Side-chain substitutions in a minibinder against a DUF4375 domain-containing protein

The surface that this binder covers on its target, a DUF4375 domain-containing protein, is built from helices. It mixes tyrosines and small residues with polar and charged side chains. The binder, 69 residues long, meets it with a pair of helices and the loop between them.

Target sequence: MADERPVARTKHCELSLDQLAEIQPGLGRLMPEVSERFWILYYAAKEGNWGLAQYQLNGVRNLLRIGAITRPKMANYLNSFSQGHLSAVEKAIAARDLASFEQAYQKAVEGANAYHNATGHAEIEWKLPPDPPQHLELRPRQAKDTPNDSGQ

Starting binder sequence: SEIAELERQFRAVQSAFLTFNSGHDLDRADVLVLLKHMQEFEDARTAADKRYWLRKAREAFNFILRKNQ

Predicted structure:
Amino acid sequence: MADERPVARTKHCELSLDQLAEIQPGLGRLMPEVSERFWILYYAAKEGNWGLAQYQLNGVRNLLRIGAITRPKMANYLNSFSQGHLSAVEKAIAARDLASFEQAYQKAVEGANAYHNATGHAEIEWKLPPDPPQHLELRPRQAKDTPNDSGQ
Amino acid sequence: SEIAELERQFRAVQSAFLTFNSGHDLDRADVLVLLKHMQEFEDARTAADKRYWLRKAREAFNFILRKNQ
Repeated sequence: MADERPVARTKHCELSLDQLAEIQPGLGRLMPEVSERFWILYYAAKEGNWGLAQYQLNGVRNLLRIGAITRPKMANYLNSFSQGHLSAVEKAIAARDLASFEQAYQKAVEGANAYHNATGHAEIEWKLPPDPPQHLELRPRQAKDTPNDSGQ
Repeated sequence: SEIAELERQFRAVQSAFLTFNSGHDLDRADVLVLLKHMQEFEDARTAADKRYWLRKAREAFNFILRKNQ
């Protein structure tokens, strides 16, 4: 039985189930990307790029879903944040309503930090950076209106 | 087993809460009470302790339901 356990194959090697489990990301690897996406999301909405805001929100939710799987002791908090706070943010994005978005976003930041305190990580206080990301164009793009767009 | 049944009942409370949470703007303090009780259920090792924390989680969730209906 043990000698015939399944392995996963990559282009380079075989991986055991234990090796696959070991490399799955924990919150320490997930949260930097969550943070960056949540930062981009805010300033995208401020510029009226609601498509980019939704794209980044989807990314945040997917990362939180992974975290709930790999760190099950945190799952209740992560799922509550995603289904509660992020649903309110998503509703404001869908409405293209900046005032509602600002309120929902602020409540999400406060909620995230309340969860840090509640889970014994009071040393963590996330804050929205005061400046937008410098490496992305956040204004709405007109590429889909171009006749030669690949959307053909 | 009794623990397996308690786990099933607890997962039902979790699922119901997550569904309700997605549709309502819930008071943060109320949600944190419920989440703390859920964590105590997860950490509990005996059926007696799991029964206690499941009851606390249900009470906290029922309070949320009444307050938001």

All structures here are predicted, and every change in binding is computed from those modelled interfaces rather than measured. Each variant is compared with the reference, the best design up to that point, which at first is the starting binder. Substitutions are always in the binder.

1. L32→Y replaces a leucine in helix 2 that rests against target Y115. For this binder, the substitution is predicted to hinder binding. The variant has no reliably modelled position on the target, so its contacts are unknown, but an aromatic ring may be too bulky for the site.

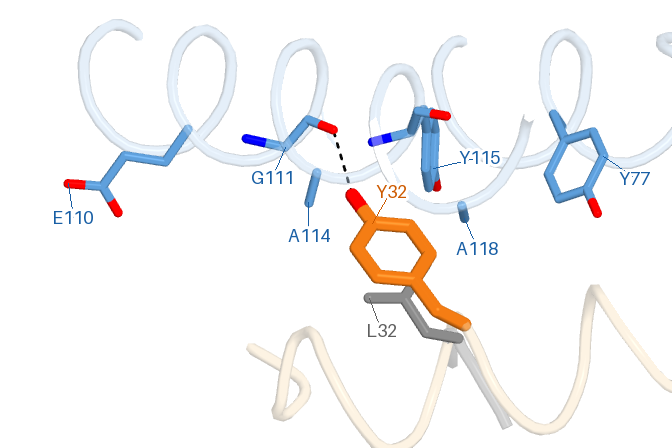
L32→Y is shown with the old side chain in gray, the new one in orange, and target residues, including Y77, A114, Y115 and A118, in blue. The close-ups each come from a single predicted structure, whose polar contacts are dashed; the text counts only contacts that most of the models share.

2. L18→I alters a leucine in helix 1 that lies against target N79 and Q83. One would expect this variant to bind the target more weakly than the reference does. No dependable complex emerges. Since the isomers are equal in size, the likely difficulty is shape: isoleucine branches closer to the backbone.

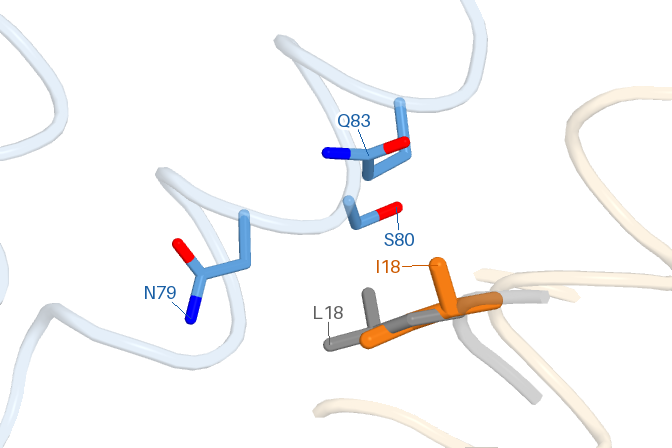
L18→I is shown beside target N79, S80 and Q83.

3. L35→A trims a helix 2 leucine that contacts target N76, Y77, S80 and Y115. The predicted effect is to weaken binding. The variant cannot be placed with confidence, but a methyl group probably leaves empty much of the space that leucine fills.

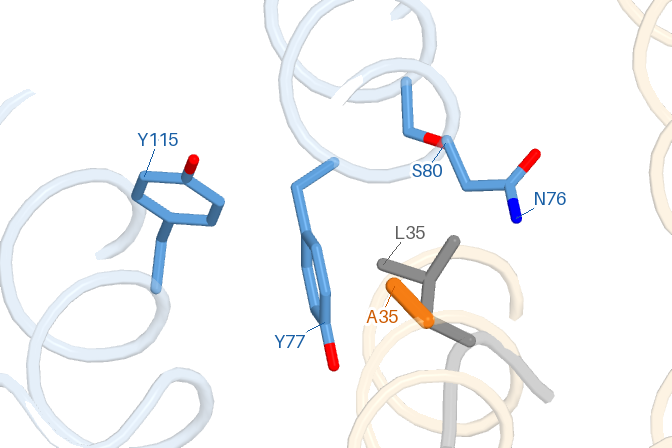
L35→A is shown among target N76, Y77, S80 and Y115.

4. M38→Q puts an amide in place of a helix 2 methionine that leans on target N76. In the model, this substitution hinders binding. The bound arrangement is uncertain. Glutamine has a similar reach, which suggests that the nonpolar character of methionine matters even beside a polar target residue.

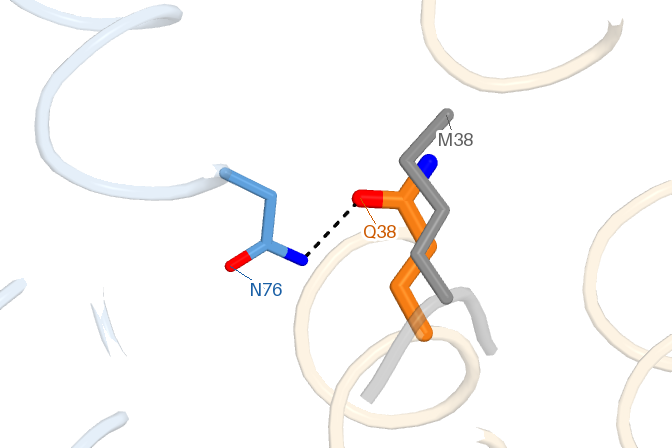
M38→Q is shown next to target N76.

5. N21→R changes a helix 1 asparagine that hydrogen-bonds to both the backbone and the side chain of target S80. The variant is expected to hold the target more weakly than the reference. Its contacts cannot be assigned, although arginine is plausibly too long for such a close approach to the target helix.

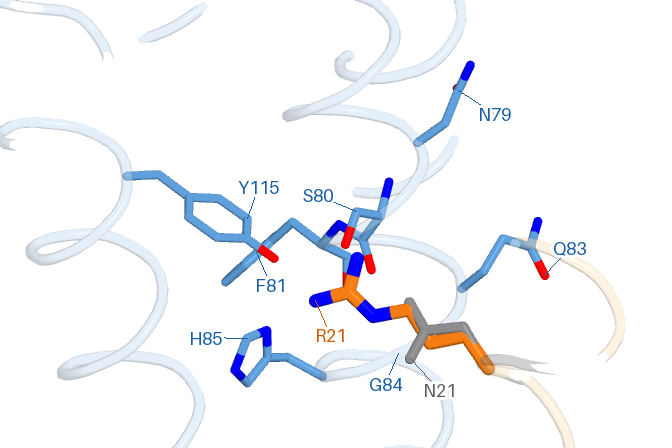
N21→R is laid onto the reference pose, near target S80, Q83, G84 and H85.

6. K36→Q removes the charge from a helix 2 position where lysine only grazes target Y77. The computed effect is weaker binding. There is no trustworthy pose for the variant, and so marginal an original contact does not explain the loss.

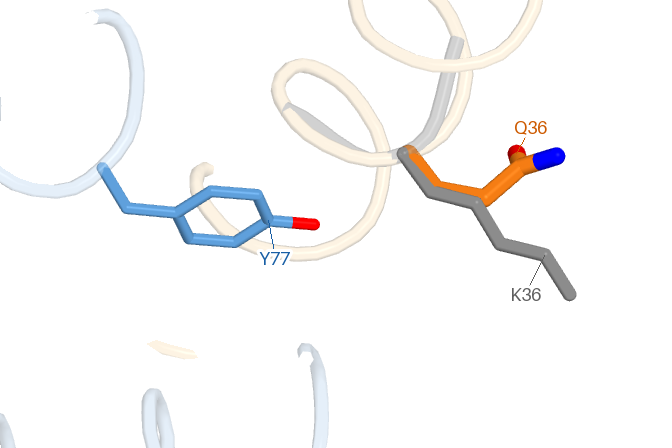
K36→Q is laid onto the reference pose, beside target Y77.

7. L32→V shortens the helix 2 leucine that touches target Y115. For this binder, the substitution is predicted to be binding-neutral. Valine still meets Y115, while binder R28 gains contact with target G111 and binder K36 with target A118. A smaller aliphatic group seems tolerated without offering an advantage, and the starting binder remains the reference.

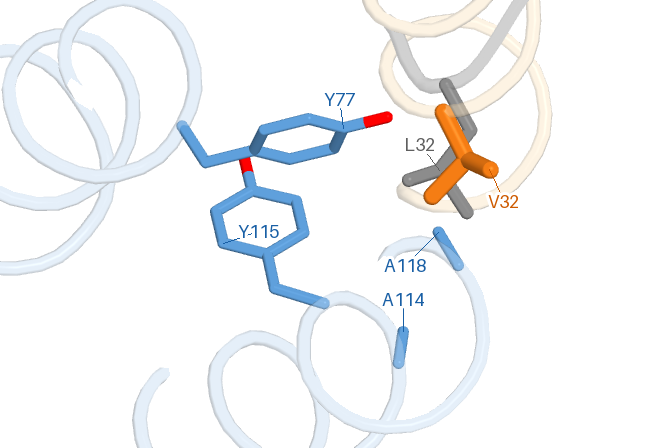
L32→V is shown with target Y77, A114, Y115 and A118.

8. L32→I exchanges the same leucine, against target Y115, for its isomer. One would expect this variant to bind far more tightly than the reference. Isoleucine touches target A114 and A118 as well as Y115; elsewhere, binder N21 now meets target G84 and binder K36 meets A118. Isoleucine branches like valine but has an extra carbon, which probably lets it fill the shallow space over the alanines. This variant becomes the reference.

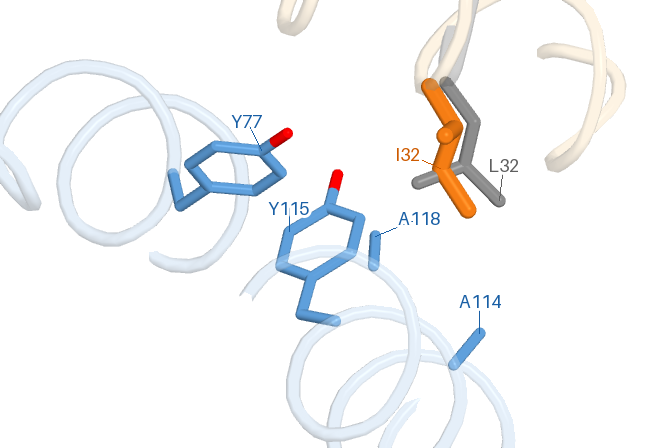
L32→I is shown with target Y77, A114, Y115 and A118.

9. L35→W enlarges the helix 2 leucine seated among target N76, Y77, S80 and Y115. The predicted effect is to weaken binding greatly. No convincing complex is obtained. Taken with the alanine variant, the result suggests a site fitted to a medium-sized side chain.

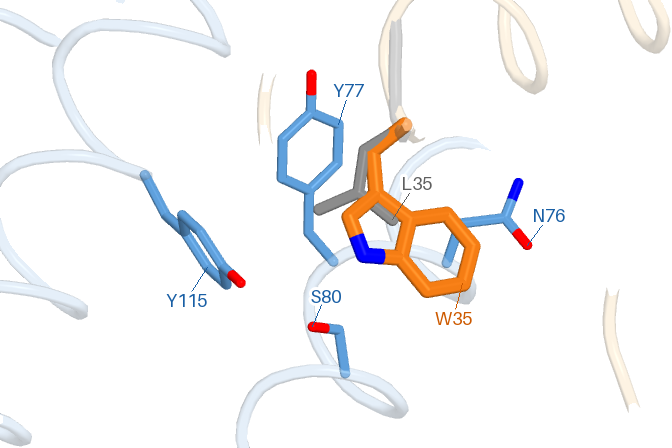
L35→W is laid onto the reference pose, among target N76, Y77, S80 and Y115.

10. Q39→N shortens a helix 2 glutamine that only brushes target K73 and N76. For this binder, the substitution is predicted to help binding greatly. Asparagine forms hydrogen bonds with N76 and with the backbone of K73. The amide group is the same, so the gain probably comes from holding it at a better distance and angle. N39 joins I32 in the reference.

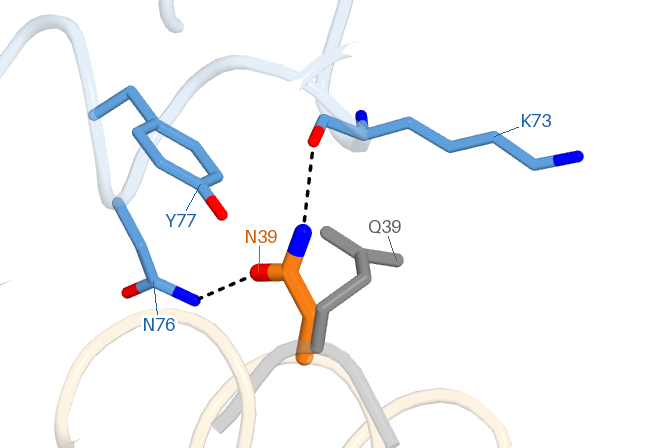
Q39→N is shown beside target K73, N76 and Y77.

11. R28→D reverses the charge of a helix 2 arginine that lies along target E110 and A114 and forms a salt bridge with E110. The variant is expected to bind more tightly than the reference. Aspartate gives up those contacts and hydrogen-bonds to target H85. A bond from a short side chain may be worth more here than a salt bridge that ties down a long, flexible one. D28 is carried forward.

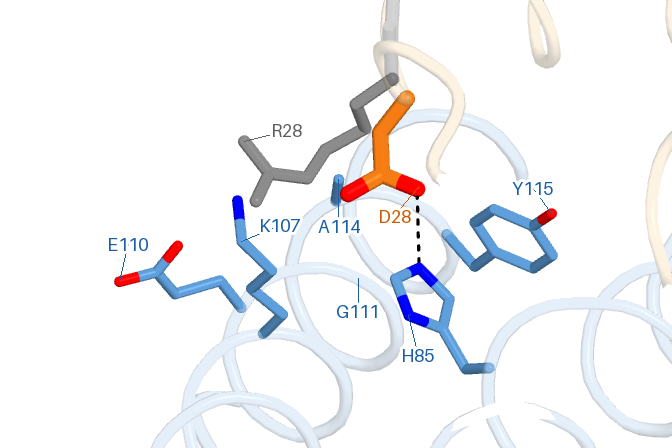
R28→D is shown with target residues including H85, K107, E110 and A114.

12. I32→W places an indole ring where the helix 2 isoleucine covers target A114, Y115 and A118. The modelled effect is a large loss of binding strength. Tryptophan touches target Y77 and A118 but loses A114 and Y115. As with tyrosine, the ring seems unable to settle where an aliphatic group fits.

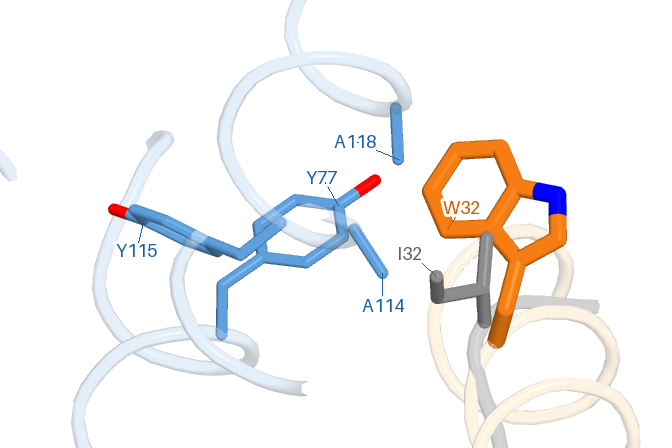
I32→W is shown with target Y77, A114, Y115 and A118.

13. N21→E replaces the helix 1 asparagine that bonds to target S80 and touches target G84. In the model, this substitution is binding-neutral. Glutamate lies against both residues and keeps a hydrogen bond to the S80 side chain, though the backbone bond disappears, as does the contact of binder F17 with S80. The remaining bond and the added packing may compensate. The reference keeps N21.

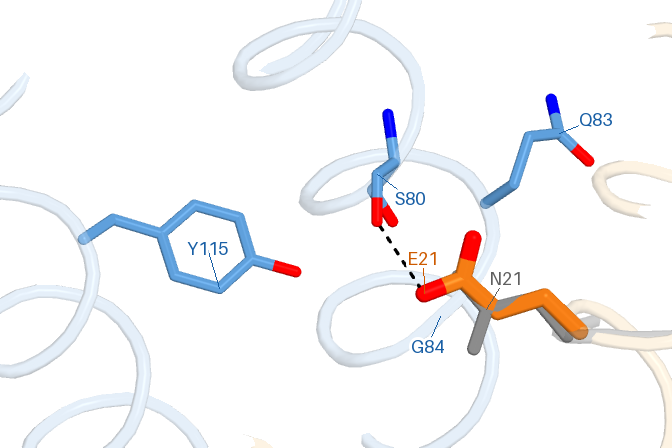
N21→E is shown near target S80, Q83, G84 and Y115.

14. S22→Y enlarges a helix 1 serine that scarcely reaches target Q83 and S87. One would expect this variant to bind about as tightly as the reference. Tyrosine rests on S87, but binder N21 loses its contact with target G84, so gain and loss may cancel. S22 is retained.

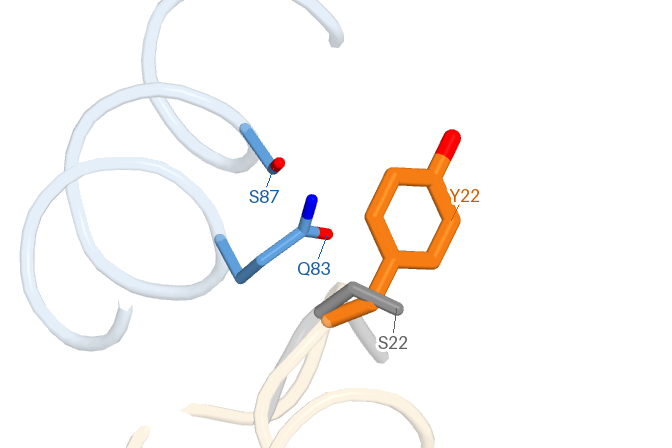
S22→Y is shown beside target Q83 and S87.

15. K36→R conserves the charge of the helix 2 lysine, which now contacts target A118. The predicted effect is to leave binding much as it is. Arginine only skims target Y77 and A118. Together with the glutamine variant, made on an earlier reference, this hints that positive charge matters more here than close packing. K36 stays.

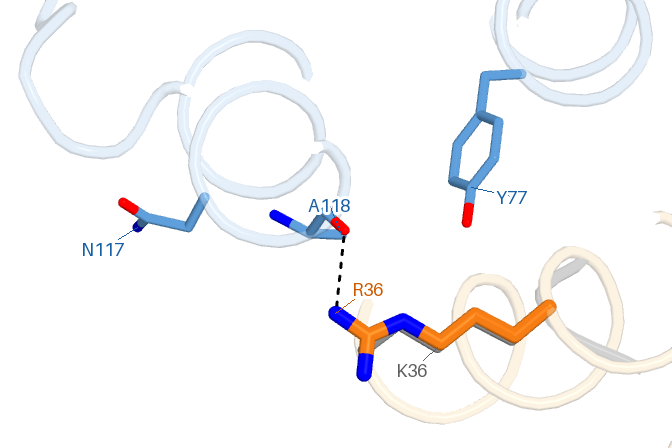
K36→R is shown with target Y77, N117 and A118.

16. D28→W replaces the helix 2 aspartate that hydrogen-bonds to target H85. For this binder, the substitution is predicted to hinder binding. Tryptophan lies on target A114, as arginine does, and loses the bond to H85. Packing on that alanine appears to be a poor exchange for the polar interaction.

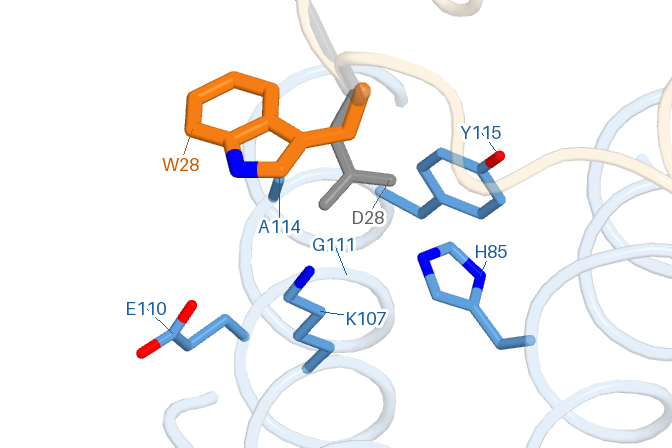
D28→W is shown with target residues including H85, K107, E110 and A114.

The highest-ranked design of the series carries R28→D, L32→I and Q39→N. Its interface is modelled with confidence, and it is predicted to bind far more tightly than the starting binder.

Final binder sequence: SEIAELERQFRAVQSAFLTFNSGHDLDDADVIVLLKHMNEFEDARTAADKRYWLRKAREAFNFILRKNQ

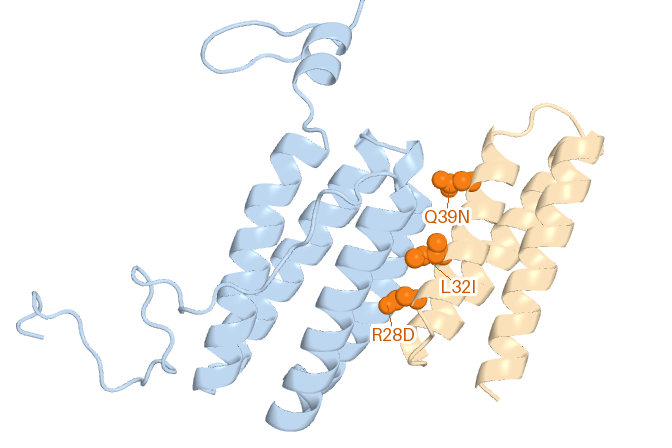
The final complex is shown with the target in pale blue, the binder in pale orange, and the side chains that differ from the start as orange spheres.

Against this target, the predictions favor a closely fitted aliphatic center on binder helix 2. Isoleucine is preferred at position 32, over target A114, Y115 and A118, and leucine at 35, among target N76, Y77, S80 and Y115. Further out, they favor leucine at binder position 18 and methionine at 38.

Around that center, the predictions favor short polar side chains: asparagine at binder position 39 for target K73 and N76, and aspartate at 28 for target H85. Binder position 21 accepts asparagine or glutamate as a partner for target S80, position 36 accepts lysine or arginine, and position 22 serine or tyrosine. The final model also has hydrogen bonds from binder Q14 and E42 to target N76, and salt bridges from binder D25 to target K107 and binder D43 to target K73, although no variant tests their importance.

The binder substitutions to avoid, according to the predictions, are tyrosine or tryptophan at 32, alanine or tryptophan at 35, tryptophan or a return to arginine at 28, arginine at 21, isoleucine at 18, and glutamine at 36 or 38.